The target is a CoA-binding protein from the FCB group.

Target sequence: MEIQQAITTFLSAPAFAVAGASKNRSKYGNKILRCYLQNGRTAFPINPGCSDVEGHKCYTSISALPEPIESLSIITSPDVTARVVEEAIKSCVRNIWMQPGATHAGAIQRAEDAGLNVISGGPCVLVVLGYQEEA

Starting nanobody, numbered sequentially along the chain: QVQLVESGGGLVQAGDSLRLSCAASGRTSDLRFMGWFRQAPGKERERVASILFDRGLTDYADSVKGRFTISRDNAKRTLYLQMNTLKPEDTAVYYCAALDRRGKRYWGQGTQVTVSS

Computed backbone of the complex, before any changes:
């Protein structure tokens, strides 16, 4: 799948989840959540260590989400990415976007073998959606 | 294009079993996912169990593993949830959910399950 087509498919989902969301506004996990919100998208933060992010309930895992989610942004360390991808394969997630720094080659292979649409290797959702720091 | 109707809820005592049904009608051949979610009073809705048709997988929330079993009768287009060894914590409205190949979500109206101690 060509990269632009993969991005278009990812963004067509009605709602998103952000694995590696953060309360810290200087971290990309926070900026990515705010990016979705700025663009009028429904987004669910996932971080077992947080109760809320930017006024939104933070969920412990993909399986804890209150509705089926097909598009997942991942902004975690590579080892955590691998574990998140294994959970995503068992869920209704179909599209995965690994932000720069979250890439894990084994996880990419596992997700692609399971038939998921995988974006990695450079594209950043903040650039694609035109993120504005003041919100 | 897909309608989901739950049935089988009720009031039971802790330790009892119930079987929930979700009848699906319409263009059900396009479904990629069916599952059960539940919402207790004052809490957010959570996933209970699911079937991923395109990956041939079932999965369960940790709180129900070993007690609940999800299954599907393709001929009747019916999703089931067998709930054994019910606990007061299982008290909730249970919803059937589905997702088609284009990402459209479908929800049933819900059925109440109440487990008294």
């Amino acid at each position: 799948m060509e990269i632009q087509q993969a991005i278009t498919t990812f963004l067509s989902a009605p709602a998103f989840a952000v694995a590696g969301a953060s309360k810290n506004r200087s971290k990309y996990g926070n900026k990515i959540l705010r990016c979705y919100l700025q663009n009028g998208r429904t987004a669910f933060p996932i971080n077992p260590g947080c109760s809320d992010v930017e006024g939104h309930k933070c969920y412990t895992s993909i399986s804890a989400l209150p509705e089926p989610i097909e598009s997942l942004s991942i902004i975690t360390s590579p080892d955590v990415t691998a574990r998140v991808v294994e959970e995503a394969i068992k869920s209704c997630v179909r599209n995965i976007w690994m932000q720069p720094g979250a890439t894990h080659a084994g996880a990419i292979q596992r997700a692609e073998d399971a038939g998921l649409n995988v974006i990695s290797g450079g594209p950043c959702v903040l650039v694609v959606l035109g993120y504005q720091e003041e919100a | 294009q897909v309608q989901l109707v739950e049935s089988g809820g009720g009031l039971v005592q802790a330790g009892d079993s119930l079987r929930l049904s979700c009848a699906a009608s319409g263009r059900t051949s396009d479904l990629r996912f069916m599952g059960w979610f539940r919402q207790a009073p004052g809490k957010e809705r959570e996933r209970v169990a699911s079937i991923l048709f395109d990956r041939g997988l079932t999965d369960y929330a940790d709180s129900v593993k070993g007690r609940f079993t999800i299954s599907r009768d393709n001929a009747k287009r019916t999703l089931y949830l067998q709930m054994n060894t019910l606990k007061p914590e299982d008290t909730a409205v249970y919803y059937c959910a589905a997702l088609d190949r284009r990402g459209k979500r479908y929800w049933g109206q819900g059925t109440q399950v109440t487990v008294s101690s």

All structures and binding effects described here are computed, not measured.

## Variant 1: position 105

Predicted affinity with histidine in place of the binder's Arg105 turns out about unchanged. This CDR3 arginine lies against the target's Pro14 and Pro68 and forms a salt bridge with Glu67. Histidine keeps only Pro68 as a partner, but adds a hydrogen bond to its backbone. The salt bridge seems replaceable, and the starting design remains the parent.

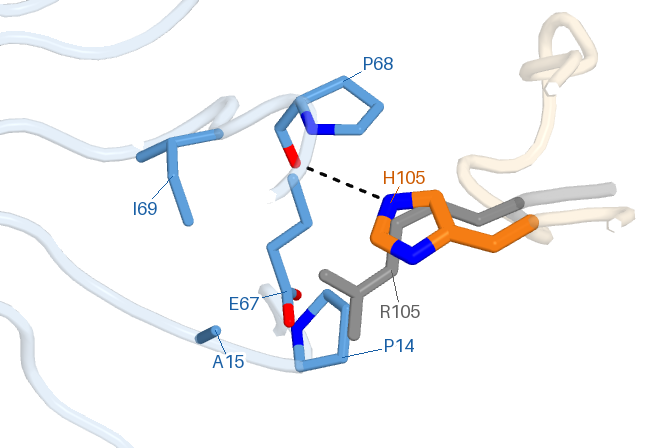
Histidine (orange) in place of Arg105 (gray), near the target's Pro14, Glu67 and Pro68 (blue). Only one of the repeated predictions is pictured each time, with dashes for its possible hydrogen bonds; a bond that most other predictions lack is treated as absent in the text.

## Variant 2: position 103

The modelled affinity conferred by threonine in place of Gly103 trails the parent's. The CDR3 glycine only grazes the target's Pro14 and Glu70. Threonine presses against Glu70 without forming a hydrogen bond, so its branched side chain may crowd the carboxylate for little return. The edit is dropped.

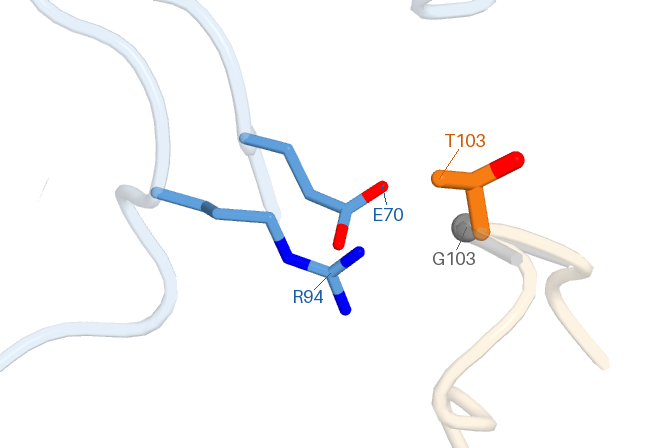
Threonine in place of Gly103, with the target's Glu70 and Arg94.

## Variant 3: position 55

With leucine in place of Arg55, predicted binding appears greatly diminished. From CDR2, the arginine hydrogen-bonds to the target's backbone at Ile89, Ser91 and Val93, where a helix gives way to a loop. Leucine's side chain cannot donate hydrogen bonds, which may be why the variant has no reliable placement on the target. Arg55 stays.

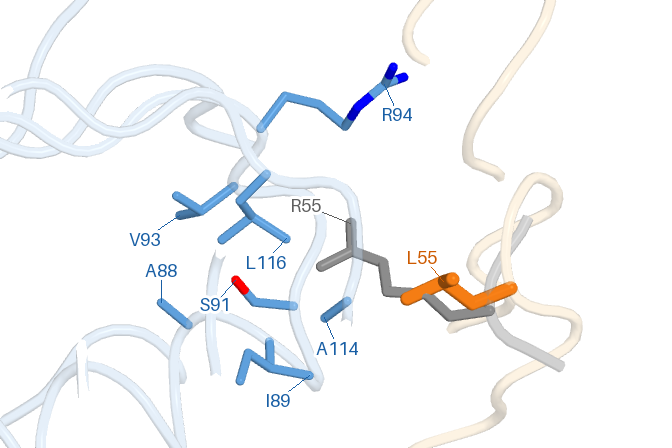
Leucine in place of Arg55, with the target's Ile89, Ser91 and Val93.

## Variant 4: position 55

When you put tryptophan in place of Arg55, computed affinity falls sharply. The binding arrangement becomes uncertain. Tryptophan has a ring NH, but it probably cannot reproduce the spread of bonds that arginine's guanidinium group makes to the target's backbone. The parent stands.

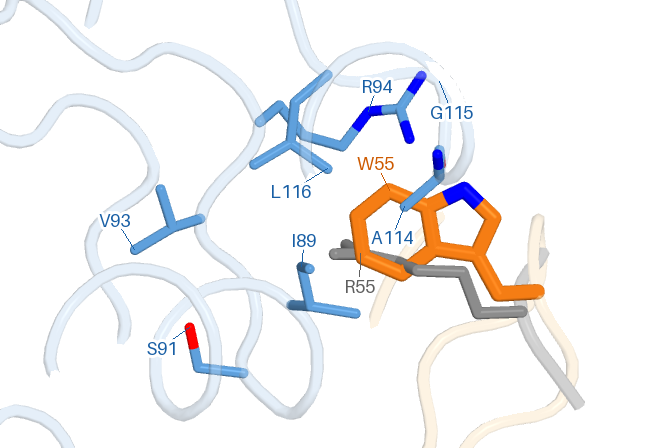
Tryptophan in place of Arg55, with the target's Ile89, Ser91, Val93 and Leu116.

## Variant 5: position 52

Predicted affinity with tyrosine in place of Leu52 turns out much lower. The CDR2 leucine rests on the target's Ser91 and Cys92. The larger, rigid ring may not fit there, though no dependable model of the complex emerges to confirm this. Leucine is kept.

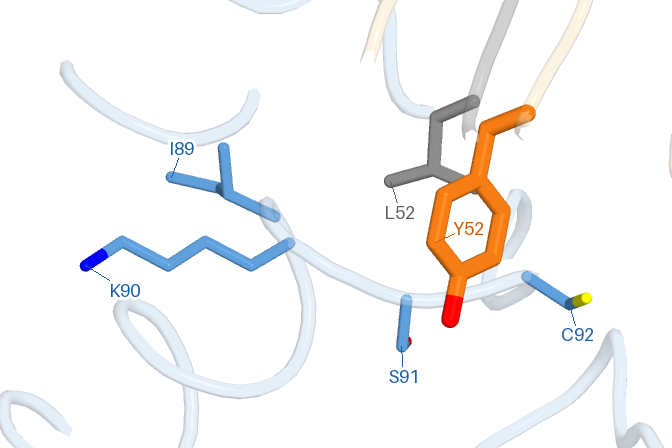
Tyrosine in place of Leu52, with the target's Lys90, Ser91 and Cys92.

## Variant 6: position 105

The expected affinity conferred by threonine in place of Arg105 exceeds the parent's. Threonine gives up the target's Pro14 and the Glu67 salt bridge, retaining contact with Pro68, while the binder's Arg32 gains contact with the target's Cys92. A side chain smaller than arginine or histidine may let the neighboring loops settle better. This variant becomes the parent.

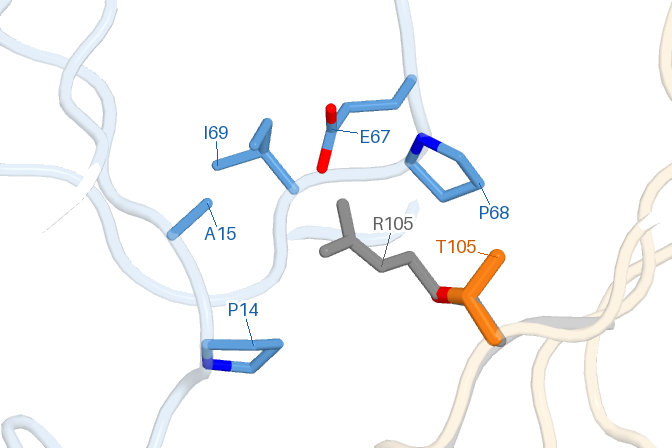
Threonine in place of Arg105, with the target's Pro14, Glu67 and Pro68.

## Variant 7: position 32

With phenylalanine in place of Arg32, modelled binding appears severely diminished. In the current parent, this CDR1 arginine forms a salt bridge with the target's Glu70, hydrogen-bonds to the Cys92 backbone and lies along Arg94. Phenylalanine removes the positive charge beside Arg94 but can make neither polar link, a likely reason its complex is poorly defined. Arg32 stays.

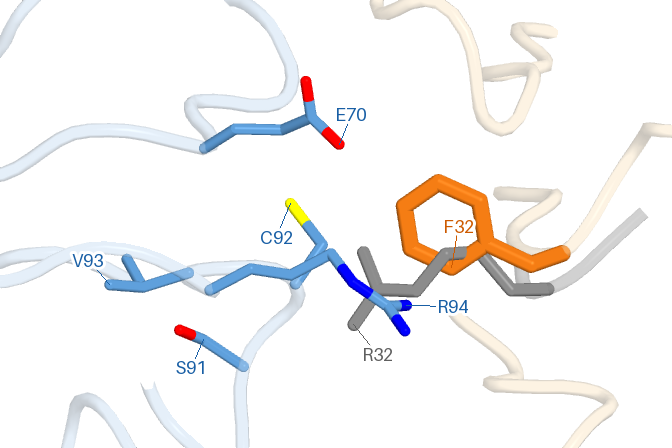
Phenylalanine in place of Arg32, with the target's Glu70, Cys92 and Arg94.

## Variant 8: position 55

When you put serine in place of Arg55, predicted affinity drops steeply. The parent's arginine bonds to the target's backbone at Ile89 and Ser91, whereas serine holds no lasting contact. Its hydroxyl presumably sits on too short a side chain to reach. The edit is discarded.

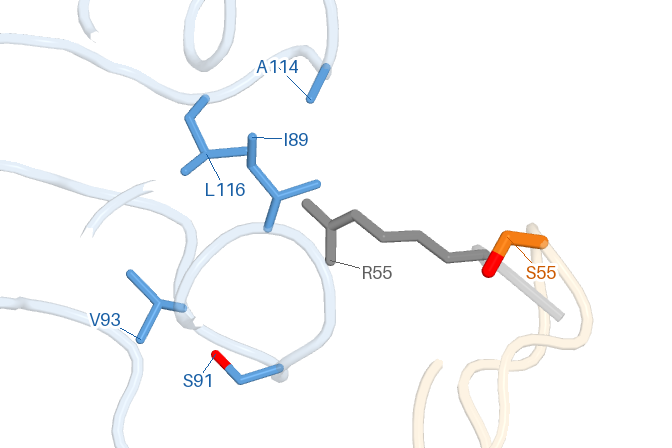
Serine in place of Arg55, with the target's Ile89, Ser91 and Val93.

## Variant 9: positions 52 and 55

Computed affinity with aspartate in place of Leu52 and phenylalanine in place of Arg55 turns out far lower. No trustworthy arrangement is found. Aspartate brings a charge where leucine meets the target's Ser91 and Cys92, and phenylalanine cannot make arginine's bonds to the backbone. Either could be responsible, and neither is carried forward.

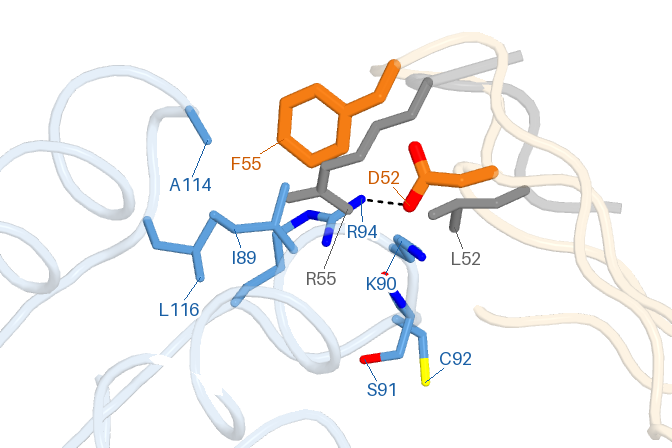
Aspartate in place of Leu52 and phenylalanine in place of Arg55, with the target's Ile89, Ser91 and Cys92.

## Variant 10: position 32

The predicted affinity conferred by leucine in place of Arg32 falls far short of the parent's. As with phenylalanine, the binder's position is unresolved. A purely nonpolar side chain, aromatic or not, seems unable to serve the target's Glu70 carboxylate and Cys92 backbone. The parent is retained.

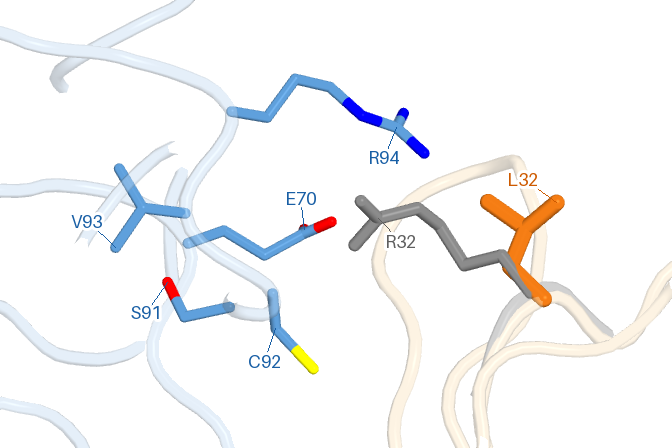
Leucine in place of Arg32, laid onto the parent's pose, with the target's Glu70, Cys92 and Arg94.

## Variant 11: position 32

With tyrosine in place of Arg32, modelled binding appears diminished. Tyrosine hydrogen-bonds to the target's Glu70 and the Cys92 backbone, which may explain why it costs less than phenylalanine or leucine. However, the salt bridge is gone, the binder's Arg101 loses its backbone hydrogen bond to the target's Arg94, and the binder's Arg55 now sits near that same positive residue. Arginine is kept.

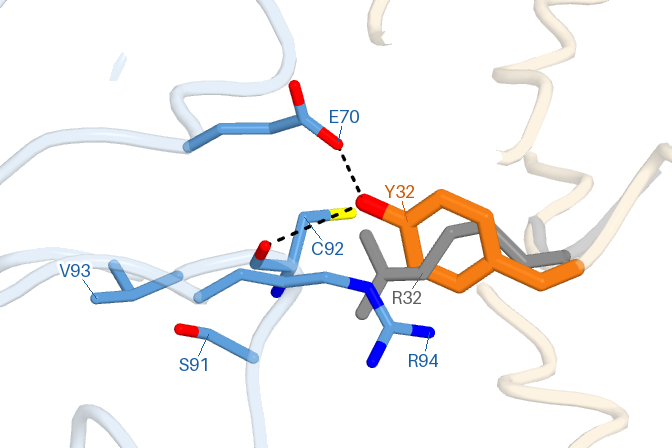
Tyrosine in place of Arg32, with the target's Glu70, Cys92 and Arg94.

## Variant 12: positions 99 and 101

When you put valine in place of Leu99 and tyrosine in place of Arg101, both in CDR3, expected affinity rises. Leucine touches the target's Glu70 and Cys92, while valine touches Pro68 and Cys92, a less polar pairing. Tyrosine preserves the backbone hydrogen bond to the target's Arg94 and removes a nearby positive charge.

Elsewhere, the binder's Leu52 trades the target's Cys92 for Lys90, its Leu57 meets Ile89, and its Arg47 loses a hydrogen bond to the Ser63 backbone. The gain cannot be assigned to either edit alone, and both enter the new parent.

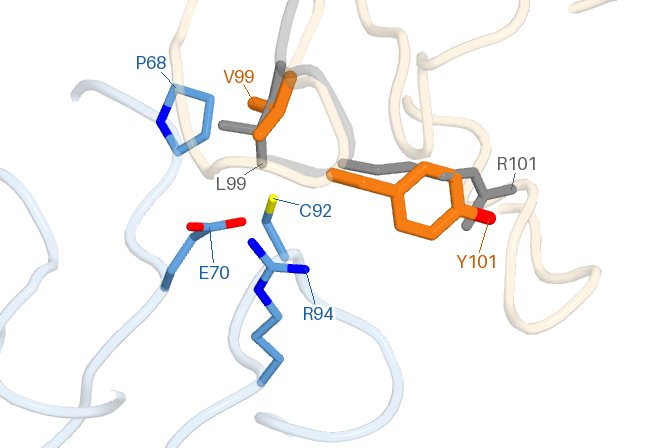
Valine in place of Leu99 and tyrosine in place of Arg101, with the target's Pro68, Glu70, Cys92 and Arg94.

## Variant 13: position 105

Predicted affinity with histidine in place of Thr105 turns out lower. Histidine keeps contact with the target's Pro68 and adds a hydrogen bond to Glu70, but the binder's Arg32 loses its salt bridge to that glutamate. The new bond seems to displace a more valuable one, so threonine stays.

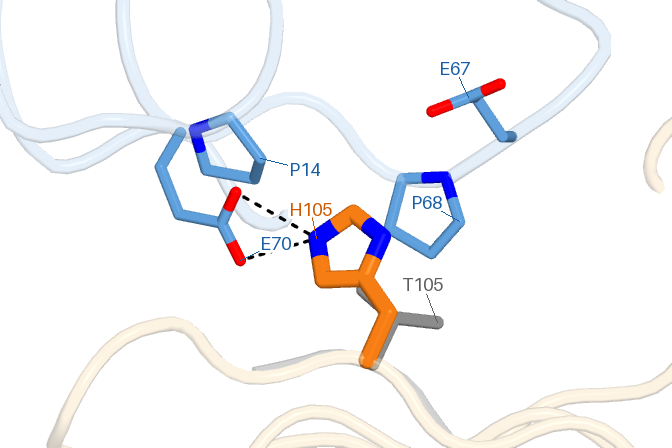
Histidine in place of Thr105, with the target's Pro68 and Glu70.

## Variant 14: position 103

The computed affinity conferred by serine in place of Gly103 surpasses the parent's. Glycine merely brushes the target's Pro14, Glu70 and Arg94, whereas serine hydrogen-bonds to Glu70 with the Arg32 salt bridge intact. Lacking threonine's methyl group may help it aim its hydroxyl, although threonine was tried in a different parent. This variant becomes the parent.

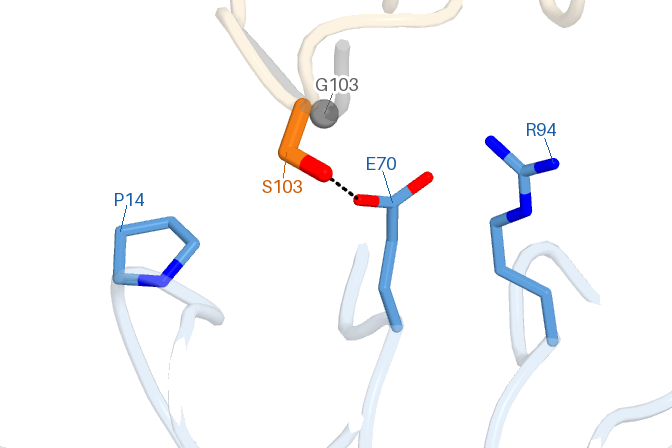
Serine in place of Gly103, with the target's Pro14, Glu70 and Arg94.

## Variant 15: position 55

With glutamate in place of Arg55, predicted binding appears drastically diminished. Arginine bonds to the target's backbone at Ile89, Ser91 and Val93 and leans on Leu116. Glutamate makes no persistent contact, and the binder's Leu57 loses the target's Ile89. A carboxylate is probably a poor partner for backbone carbonyls, since both accept hydrogen bonds. The edit is dropped.

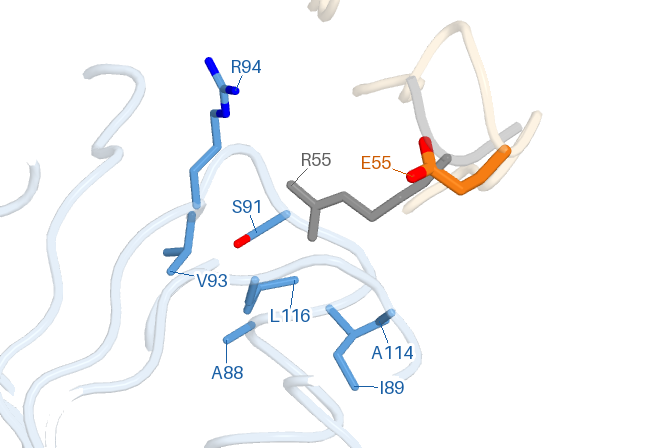
Glutamate in place of Arg55, with the target's Ile89, Ser91, Val93 and Leu116.

## Variant 16: position 59

When you put glutamate in place of Asp59, modelled affinity roughly holds. The CDR2 aspartate hardly reaches the target's Lys90, and the longer glutamate lies against it without forming a salt bridge. Meanwhile, the binder's Arg55 and Leu57 lose contact with the target's Leu116 and Ile89, respectively, perhaps cancelling any gain. The parent is kept.

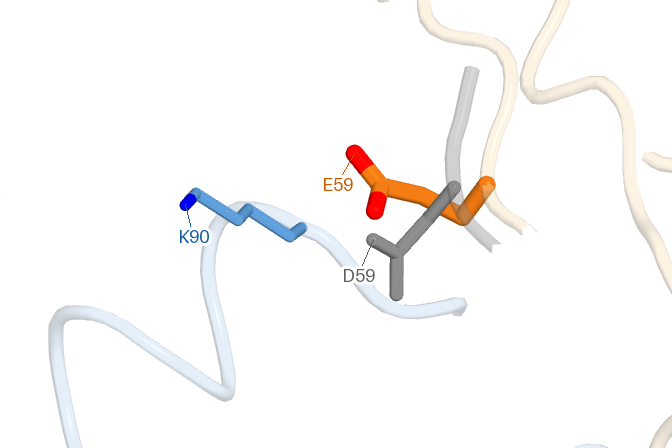
Glutamate in place of Asp59, with the target's Lys90.

## Variant 17: position 33

Predicted affinity with arginine in place of Phe33 turns out much lower. The CDR1 phenylalanine covers the target's Pro68 and Cys92, while the variant has no convincing bound arrangement. A charged, flexible side chain probably suits this nonpolar patch poorly. Phenylalanine stays.

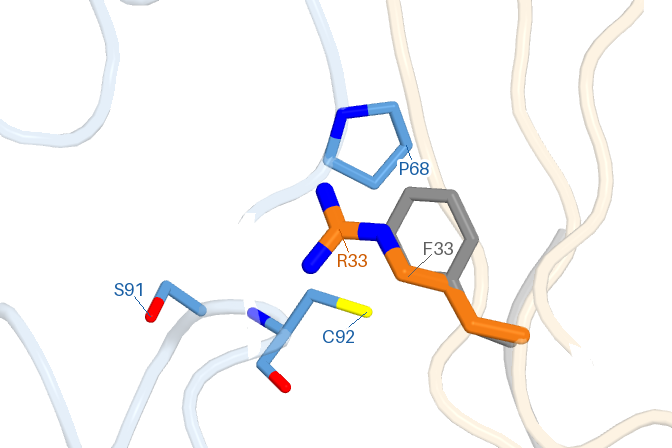
Arginine in place of Phe33, with the target's Pro68, Ser91 and Cys92.

## What the predictions favor

The best design is variant 14, which carries Val99, Tyr101, Ser103 and Thr105. Its interface is modelled with confidence, and its predicted binding is far better than that of the starting nanobody.

Final sequence: QVQLVESGGGLVQAGDSLRLSCAASGRTSDLRFMGWFRQAPGKERERVASILFDRGLTDYADSVKGRFTISRDNAKRTLYLQMNTLKPEDTAVYYCAAVDYRSKTYWGQGTQVTVSS

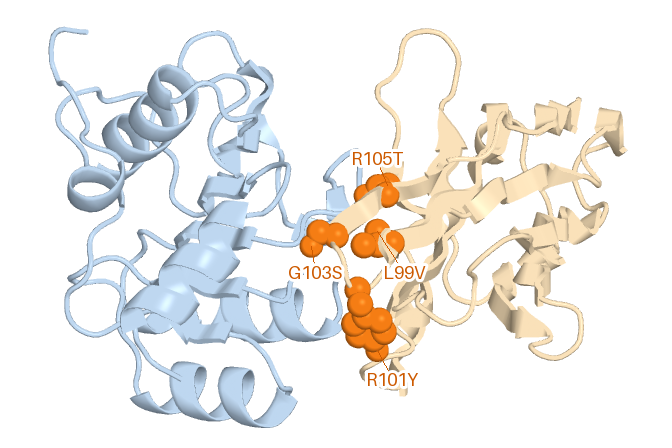
The final complex, with the target pale blue, the binder pale orange and side chains that differ from the start as orange spheres.

The predictions favor arginine at binder positions 32 and 55, where every replacement tried does worse. Arg32 links the target's Glu70 to the Cys92 backbone, and Arg55 supplies a long-reaching donor to the backbone at Ile89, Ser91 and Val93. They also favor nonpolar side chains nearby: Phe33 over the target's Pro68 and Cys92, and the moderately sized Leu52 by Lys90 and Ser91. The framework's Phe37, Arg45 and Trp107 meet the target's loop from Pro66 to Pro68, but remain untested.

In CDR3, the models prefer compact side chains at the target surface: serine at 103 to bond with Glu70, threonine at 105 against Pro68, and valine at 99, which is supported only together with Tyr101. They disfavor nonpolar, short or acidic residues at 55, a tyrosine ring at 52, a positive charge at 33, and any new contact that costs Arg32 its salt bridge.